Biochemist: The target is a PadR family transcriptional regulator from Bacillota: MDGHDARKPNAPCVQGRMAKFMEPCLLLLLRGQRSHGYELMERLGDLGFEGTSSDMATLYRTLRQLEDDGMVLSEWEEGSQGPKKRVYELTEDGLILLENWALVIKENRDRLARFLVKYEQ

The starting nanobody, numbered sequentially like the target, is: DVQLVESGGGLVHPGGSLRLSCAASGRNLRLFVMGWFRQAPGKDREFVAAIIGSRDRTYYADSVQGRFTISRDNDKNSVYLQMNSLKPEDTAVYYCAASLTSEGYSDAEEYVYWGRGTQVTVSS

A model of the two together, with the target as the first chain:
Amino acid sequence: MDGHDARKPNAPCVQGRMAKFMEPCLLLLLRGQRSHGYELMERLGDLGFEGTSSDMATLYRTLRQLEDDGMVLSEWEEGSQGPKKRVYELTEDGLILLENWALVIKENRDRLARFLVKYEQ
Amino acid sequence: DVQLVESGGGLVHPGGSLRLSCAASGRNLRLFVMGWFRQAPGKDREFVAAIIGSRDRTYYADSVQGRFTISRDNDKNSVYLQMNSLKPEDTAVYYCAASLTSEGYSDAEEYVYWGRGTQVTVSS
Repeated sequence: MDGHDARKPNAPCVQGRMAKFMEPCLLLLLRGQRSHGYELMERLGDLGFEGTSSDMATLYRTLRQLEDDGMVLSEWEEGSQGPKKRVYELTEDGLILLENWALVIKENRDRLARFLVKYEQ
Repeated sequence: DVQLVESGGGLVHPGGSLRLSCAASGRNLRLFVMGWFRQAPGKDREFVAAIIGSRDRTYYADSVQGRFTISRDNDKNSVYLQMNSLKPEDTAVYYCAASLTSEGYSDAEEYVYWGRGTQVTVSS
């Protein structure tokens, strides 16, 4: 995958789910902590996003969408003398969106848990 | 917990208008992506319109662009679909749905809450 190859491997839906899961994870990482994009990529790895399909372009595209929707704000880092870096932070609406994601994720967790109970019977 | 209830469907002549309403309960859906889908007999469910984000950006299927208008009233936790210049091919069951993901606003599988639907019939 050269980062933009639309011939994605027909890898299990796990890869697709990780891409859709990036948004709520970014919201979670920004709760109470401002971060640069590259820091967010590393911290996503700590949450289990160590996949070969993740890249910085997808991350920045997601952050731009969140900013366009009013969920995230960004600004250039103050006092920087080298290449300037954007710092991102969660807005009040972004926190509400994160809470909505948490509720939906809990509903899905409960559905999957019911599946496993039946499987193990 | 979250319930979506559509209303306002009915029988109308070609060229007529209808206004669909979708009342949400159980949770405020202000920051959800709200969408309308429709399904005619024997056909796949198709995207009609979506309203997205705190700025209420709107998107429409090509087949309804210029004739249909989606809107919402966050105080009433409701979404509306104004349908003008109705055609027989608009005949379908119309569903209200909610999603958290703006990127897939036209993909029904991205929607996590669904209403039961309301019938719209456009008969010549």

Structural biologist: All structures and binding outcomes here are computed predictions, not measurements.

Biochemist: In the binder's CDR2, Ser54 hydrogen-bonds to the backbone of target Asp69. Does S54G hurt or help predicted binding?

Structural biologist: It helps, and the edit enters the parent sequence, the best design so far. Gly54 only grazes target Asp69 and Met71, but binder Arg55 now rests against Asp69. Glycine's flexibility may let the loop settle better.

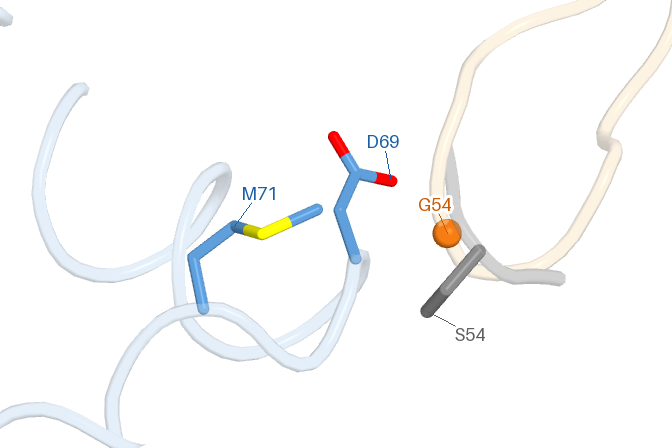
S54G near target Asp69 and Met71, with the old binder overlaid on the new pose, the old side chain gray, the new residue orange and target residues blue. Here and below, any dashes link polar atoms that lie close in one sampled model; some don't hold up in repeat predictions, and the text doesn't count them.

Biochemist: The next trial combines R57N, S102Y and E109G. Binder Arg57 forms a salt bridge with target Asp69. In CDR3, Ser102 brushes target Gln65 and Asp69, while Glu109 has no stable contact. What is your estimate for binding?

Structural biologist: It weakens, by this prediction, so the parent sequence stays. The binder shifts, Asn57 hydrogen-bonds to target Asp69, Tyr102 lies against target Asp69 and Leu97, and Gly109 remains unengaged. Tyrosine's bulk could displace the binder, but these edits cannot be separated.

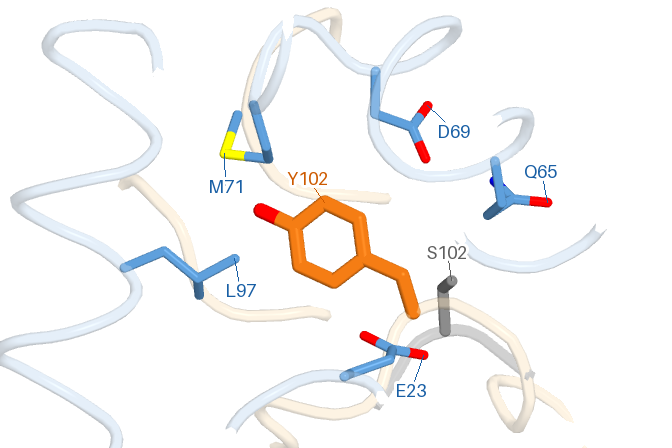
S102Y with target Glu23, Gln65, Asp69, Met71 and Leu97.

Biochemist: Binder Phe32, in CDR1, sits against target Asn100. Does F32Y raise predicted binding?

Structural biologist: It doesn't; it lowers it, and the edit is dropped. Tyr32 reaches target Leu66, Asp69, Met71 and Leu97, hydrogen-bonding to Asp69. However, the binder moves, and its Leu31 loses target Met71 and Asp93. Accommodating the hydroxyl seems to cost more than the new contacts repay.

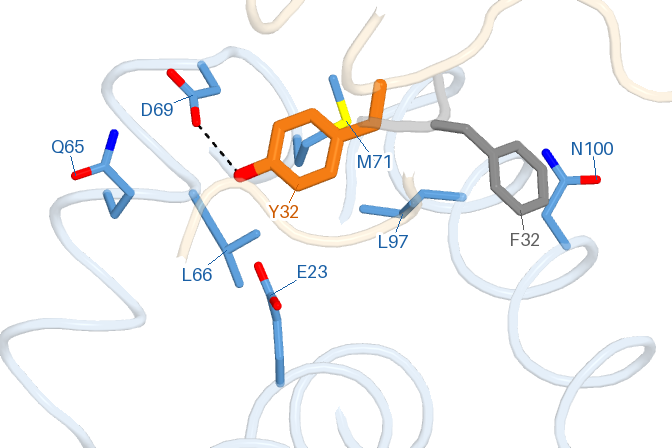
F32Y among target residues including Leu66, Asp69, Met71, Leu97 and Asn100.

Biochemist: R57K changes the CDR2 arginine paired with target Asp69. What happens to predicted affinity?

Structural biologist: It holds about steady, and the parent sequence keeps arginine. Lys57 makes no lasting target contact, which suggests that this salt bridge contributes little.

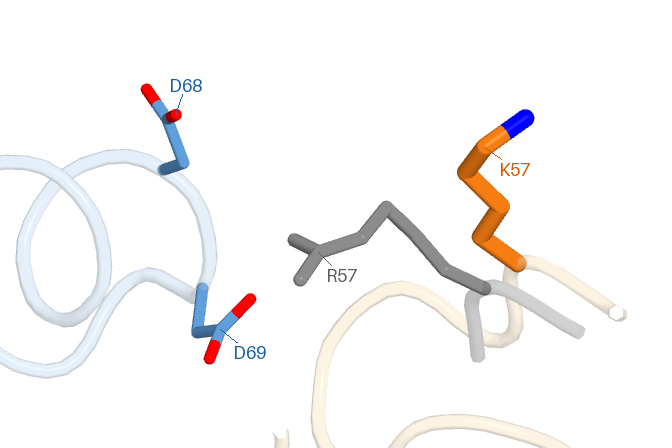
R57K beside target Asp68 and Asp69.

Biochemist: In CDR1, Arg27 hydrogen-bonds to target Asn100 and leans on target Leu103. Is R27E expected to hurt or help binding?

Structural biologist: It hurts badly in the prediction and is discarded. No reliable binding arrangement emerges, so there are no new contacts to interpret. One possibility is that glutamate both loses arginine's interactions and is repelled by this acidic target surface.

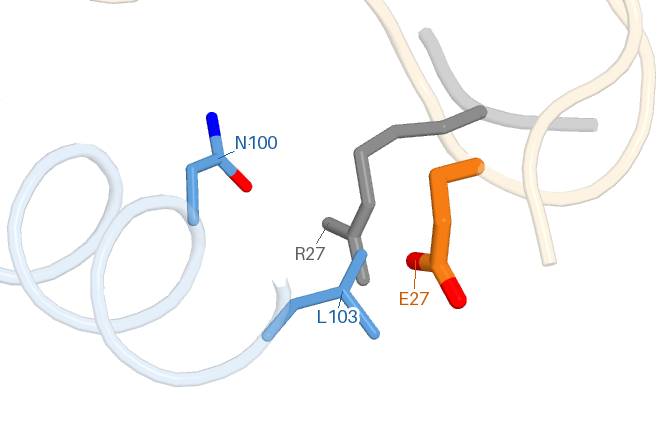
R27E with target Asn100 and Leu103.

Biochemist: Leu31, also in CDR1, nestles among target Met71, Asp93, Ile96 and Leu97. Would you estimate that L31A strengthens, weakens or preserves binding?

Structural biologist: It weakens modelled binding, so leucine stays. Ala31 still reaches target Met71, Ile96 and Leu97, but not Asp93. The pose changes, and binder Arg27 loses its hydrogen bond to target Asn100. A methyl group probably fills this largely hydrophobic patch too poorly.

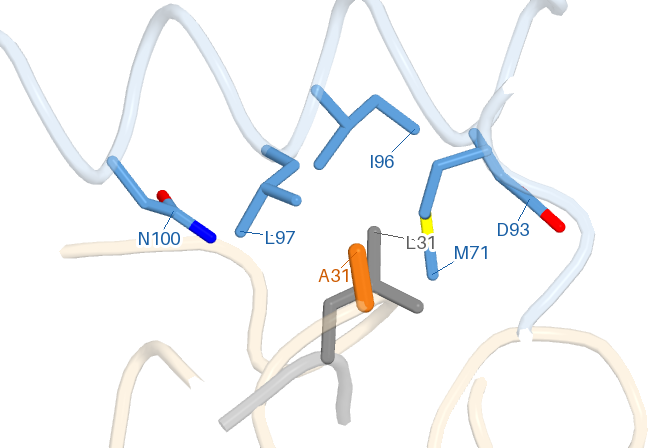
L31A with target Met71, Asp93, Ile96, Leu97 and Asn100.

Biochemist: The binder's Leu100, in CDR3, lies against target Asn100, Trp101 and Val104. Does L100G raise predicted binding?

Structural biologist: It doesn't; it lowers it sharply and is not kept. Gly100 merely skims target Glu23 and Trp101, and the binder repositions. Contacts gained elsewhere apparently cannot replace leucine's nonpolar packing, and glycine may also loosen the loop.

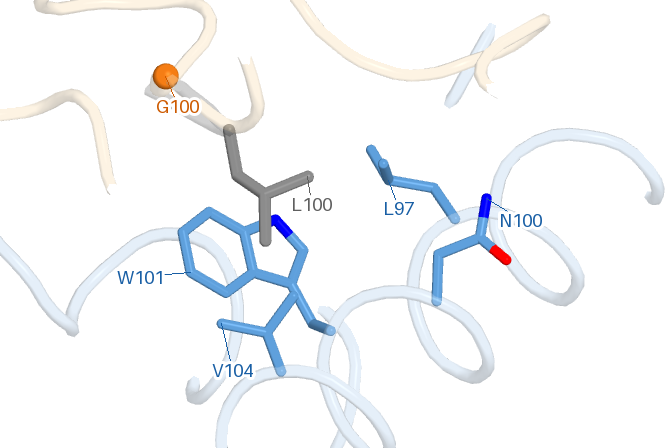
L100G with target Leu97, Asn100, Trp101 and Val104.

Biochemist: Now take L31I, I52K and E103D together. Binder Leu31 occupies the patch around target Met71, Ile52 in CDR2 grazes target Asp69, and Glu103 in CDR3 forms a salt bridge with target Arg61. How does predicted affinity change?

Structural biologist: It rises, and all three edits join the parent sequence. Ile31 keeps leucine's partners, Lys52 gains packing and a salt bridge with target Asp69, and Asp103 only brushes target Arg61 and Gln65. Binder Leu100 also reaches target Leu97, while binder Ser102 hydrogen-bonds to target Glu23. Lysine plausibly suits its acidic neighbor, but no single edit can take the credit.

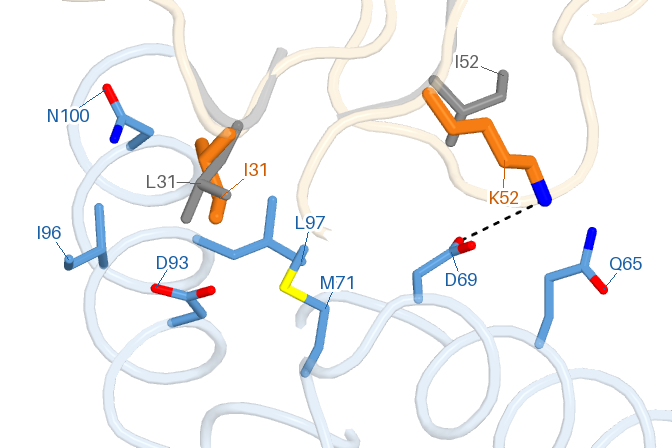
L31I and I52K with target residues including Gln65, Asp69, Met71, Ile96 and Leu97.

Biochemist: Binder Arg27 now has a salt bridge to target Glu107, besides touching Asn100 and Leu103. Does R27A hurt or help?

Structural biologist: It hurts predicted binding greatly, so arginine remains. Ala27 has no persistent contact, and binder Lys52 loses its hold on target Asp69. Since alanine adds no negative charge, losing arginine's interactions appears damaging in itself.

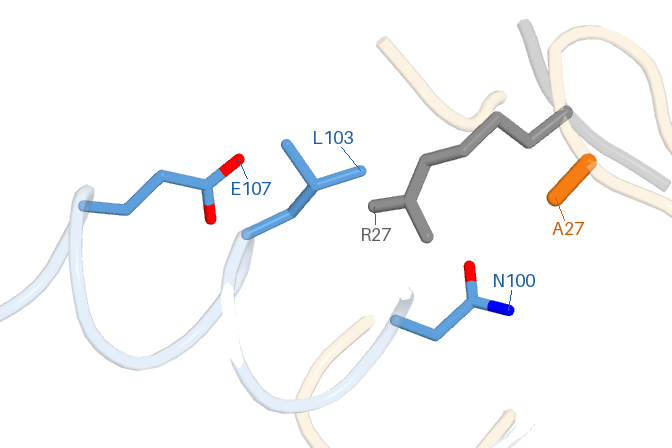
R27A with target Asn100, Leu103 and Glu107.

Biochemist: Consider F32S, K52Y and V112M. Binder Phe32 touches target Asn100, Lys52 pairs with target Asp69, and Val112 in CDR3 meets target Val104. What is your best estimate for binding?

Structural biologist: It weakens greatly, by this prediction, and none is retained. Ser32 hydrogen-bonds to target Asn100, Tyr52 scarcely reaches target Asp69, and Met112 still meets target Val104. Binder Leu100 loses target Leu97 and Trp101. The missing salt bridge and reduced packing may both matter, though each edit's share is unknown.

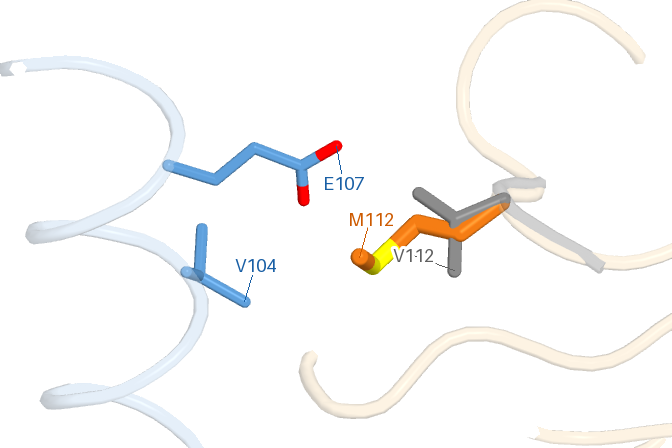
V112M near target Val104 and Glu107, with the old binder overlaid on the new pose.

Biochemist: Another trial joins F32L, L100I and D103S. Binder Phe32 contacts target Asn100; Leu100 covers target Leu97, Asn100, Trp101 and Val104; and Asp103 skims target Arg61 and Gln65. Does the combination raise predicted binding?

Structural biologist: It doesn't; it lowers it steeply, leaving the parent sequence unchanged. Leu32 hardly touches target Asn100, Ile100 loses target Leu97, and Ser103 has no stable partner. Binder Val112 also leaves target Val104, and binder Tyr113 loses its hydrogen bond to target Glu107. Side-chain shape may matter even when hydrophobicity is preserved, but the cause is not isolated.

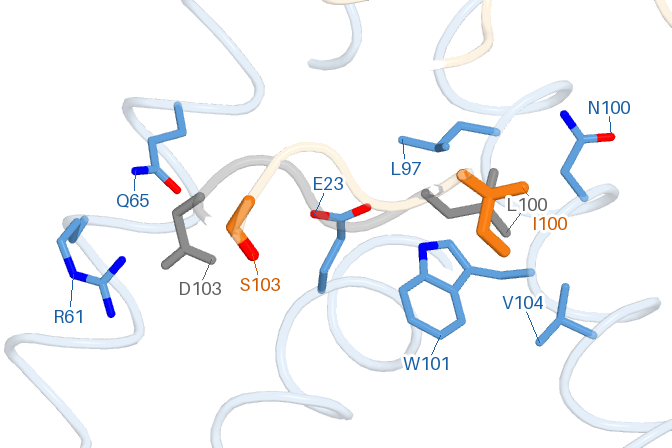
L100I and D103S with target residues including Arg61, Gln65, Leu97, Trp101 and Val104.

Biochemist: Thr101 in CDR3 makes only glancing contact with target Glu23 and Trp101. What does T101A do to predicted affinity?

Structural biologist: Predicted affinity rises, and the edit is carried forward. Ala101 touches the same residues just as lightly, while binder Ser102 gains packing against target Leu66. The smaller side chain may help its neighbor sit closer.

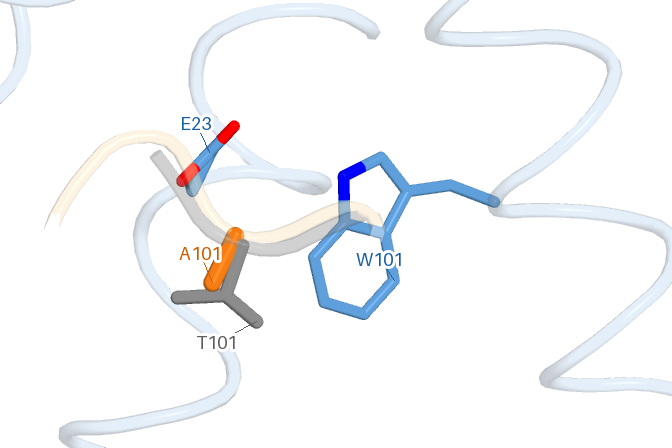
T101A beside target Glu23 and Trp101.

Biochemist: That Ser102 now touches target Leu66 and hydrogen-bonds to target Glu23 through both backbone and side chain. Does S102D hurt or help?

Structural biologist: It hurts severely in the prediction, so serine stays. The binder cannot be placed with confidence. A likely reason is that aspartate replaces a hydrogen-bond donor with a negative charge beside target Glu23.

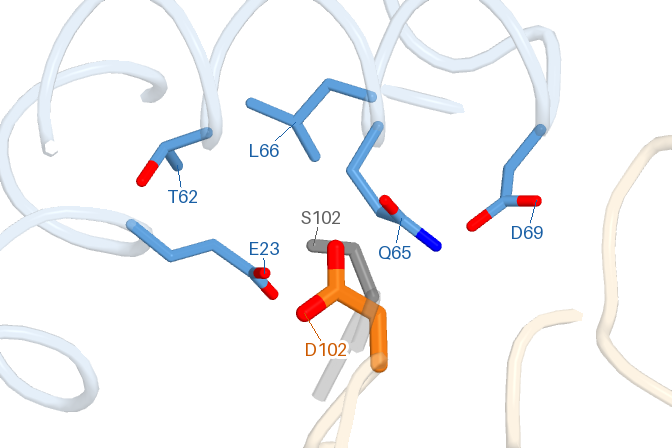
S102D with target Glu23, Thr62, Gln65, Leu66 and Asp69.

Biochemist: R27Q replaces the CDR1 arginine contacting target Asn100, Leu103 and Glu107. Would you estimate stronger, weaker or preserved binding?

Structural biologist: Weaker, by this prediction, and the edit is set aside. Gln27 keeps the hydrogen bond to target Asn100 but loses the Leu103 packing and Glu107 salt bridge. Alongside alanine and glutamate, this suggests that hydrogen bonding does part of the job, with arginine's reach and charge supplying more.

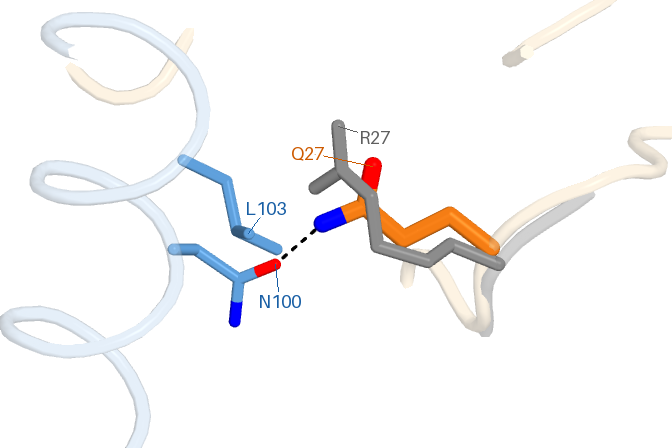
R27Q near target Asn100 and Leu103, with the old binder overlaid on the new pose.

Biochemist: Gly53 in CDR2 lightly touches target Asp69 and Met71. Does G53L raise predicted binding?

Structural biologist: It doesn't; it lowers it drastically, and glycine is retained. Leu53 only grazes target Met71, while the binder shifts and its Arg27 loses target Asn100, Leu103 and Glu107. Leucine's own contacts don't explain this; perhaps the loop needs glycine's small size or backbone freedom.

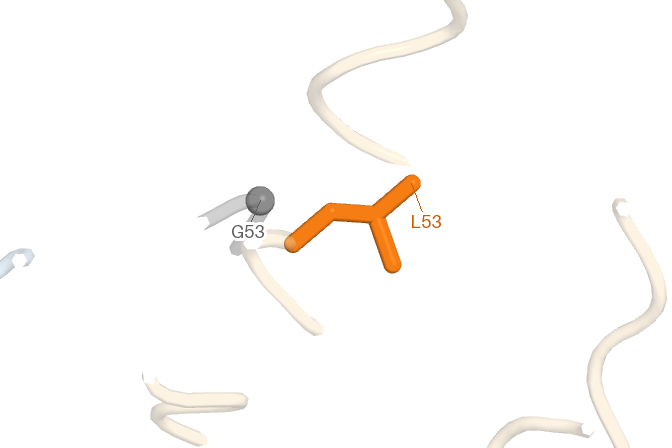
G53L with the old binder overlaid on the new pose and no target residue near enough to draw.

Biochemist: Its neighbor Gly54 brushes target Asp69, Met71 and Asp93. How does predicted affinity respond to G54A?

Structural biologist: It falls, so the parent sequence stands. Ala54 just reaches target Asp93, and binder Arg55 no longer rests on target Asp69. That contact appears with glycine but with neither serine nor alanine, suggesting that even a small side chain alters the loop's fit.

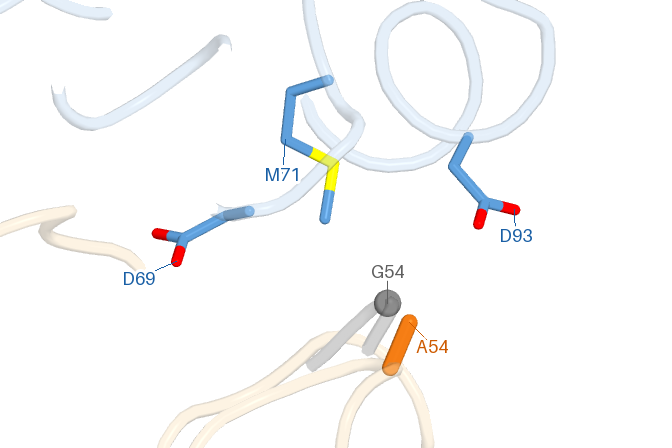
G54A with target Asp69, Met71 and Asp93.

Biochemist: Take F32L, G53K and L100M together. Binder Phe32 meets target Asn100, Gly53 skims target Asp69 and Met71, and Leu100 covers target Leu97, Asn100, Trp101 and Val104. Do they hurt or help?

Structural biologist: They hurt predicted binding greatly and are dropped. Leu32 loses steady contact, while Met100 keeps leucine's partners. Lys53 forms salt bridges with target Glu23 and Asp69 and presses against Met71 and Leu97. Yet binder Ile31 loses target Met71 and Asp93, and binder Arg27 loses its bridge to target Glu107. The new interactions may come at CDR1's expense, although no edit can be singled out.

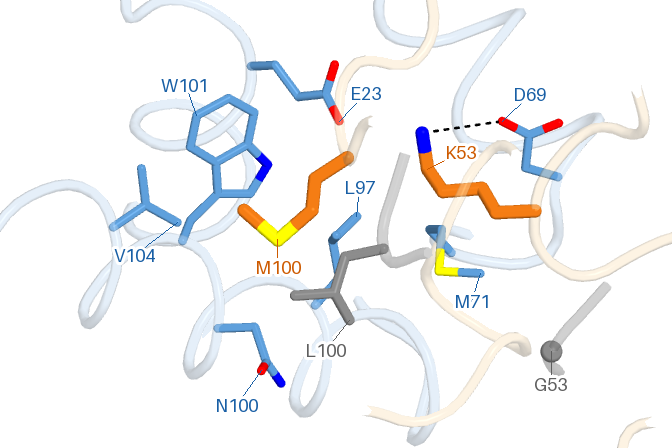
L100M and G53K with target residues including Glu23, Asp69, Met71, Leu97 and Trp101.

Biochemist: Which design comes out best overall?

Structural biologist: The one carrying L31I, I52K, S54G, T101A and E103D. Its interface is confidently modelled, and its predicted binding is far better than the starting design's: DVQLVESGGGLVHPGGSLRLSCAASGRNLRIFVMGWFRQAPGKDREFVAAIKGGRDRTYYADSVQGRFTISRDNDKNSVYLQMNSLKPEDTAVYYCAASLASDGYSDAEEYVYWGRGTQVTVSS

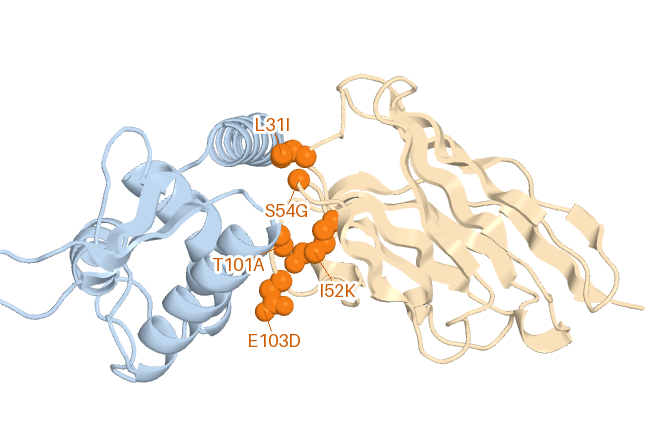
The final complex, with the target pale blue, the binder pale orange and side chains that differ from the start as orange spheres.

Biochemist: What does this target want from a binder?

Structural biologist: The predictions favor hydrophobic packing flanked by partners for the target's acidic residues. The clearest preferences are a long, positive arginine at binder position 27 for target Asn100, Leu103 and Glu107; a substantial aliphatic side chain at 31 for target Met71, Ile96 and Leu97; and leucine at 100 for the patch around target Trp101 and Val104. They also favor a small alanine at binder position 101, beside a serine at 102 that hydrogen-bonds to target Glu23, and phenylalanine at 32 against target Asn100.

In the final model, binder Lys52 and Arg57 pair with target Asp69, although Arg57's bridge looks dispensable. Binder Arg30 pairs with target Asp93, binder Asp103 pairs with target Arg61, and binder Val112 and Tyr113 cover target Val104, but no trial isolates their contributions.

The predictions argue against removing the binder's Arg27, trimming its hydrophobic side chains at 31 or 100, adding a hydroxyl to Phe32, placing an acid at 27 or 102, or replacing the glycines at 53 and 54. They tend to disfavor new contacts that come at the price of pulling CDR1 from its established partners.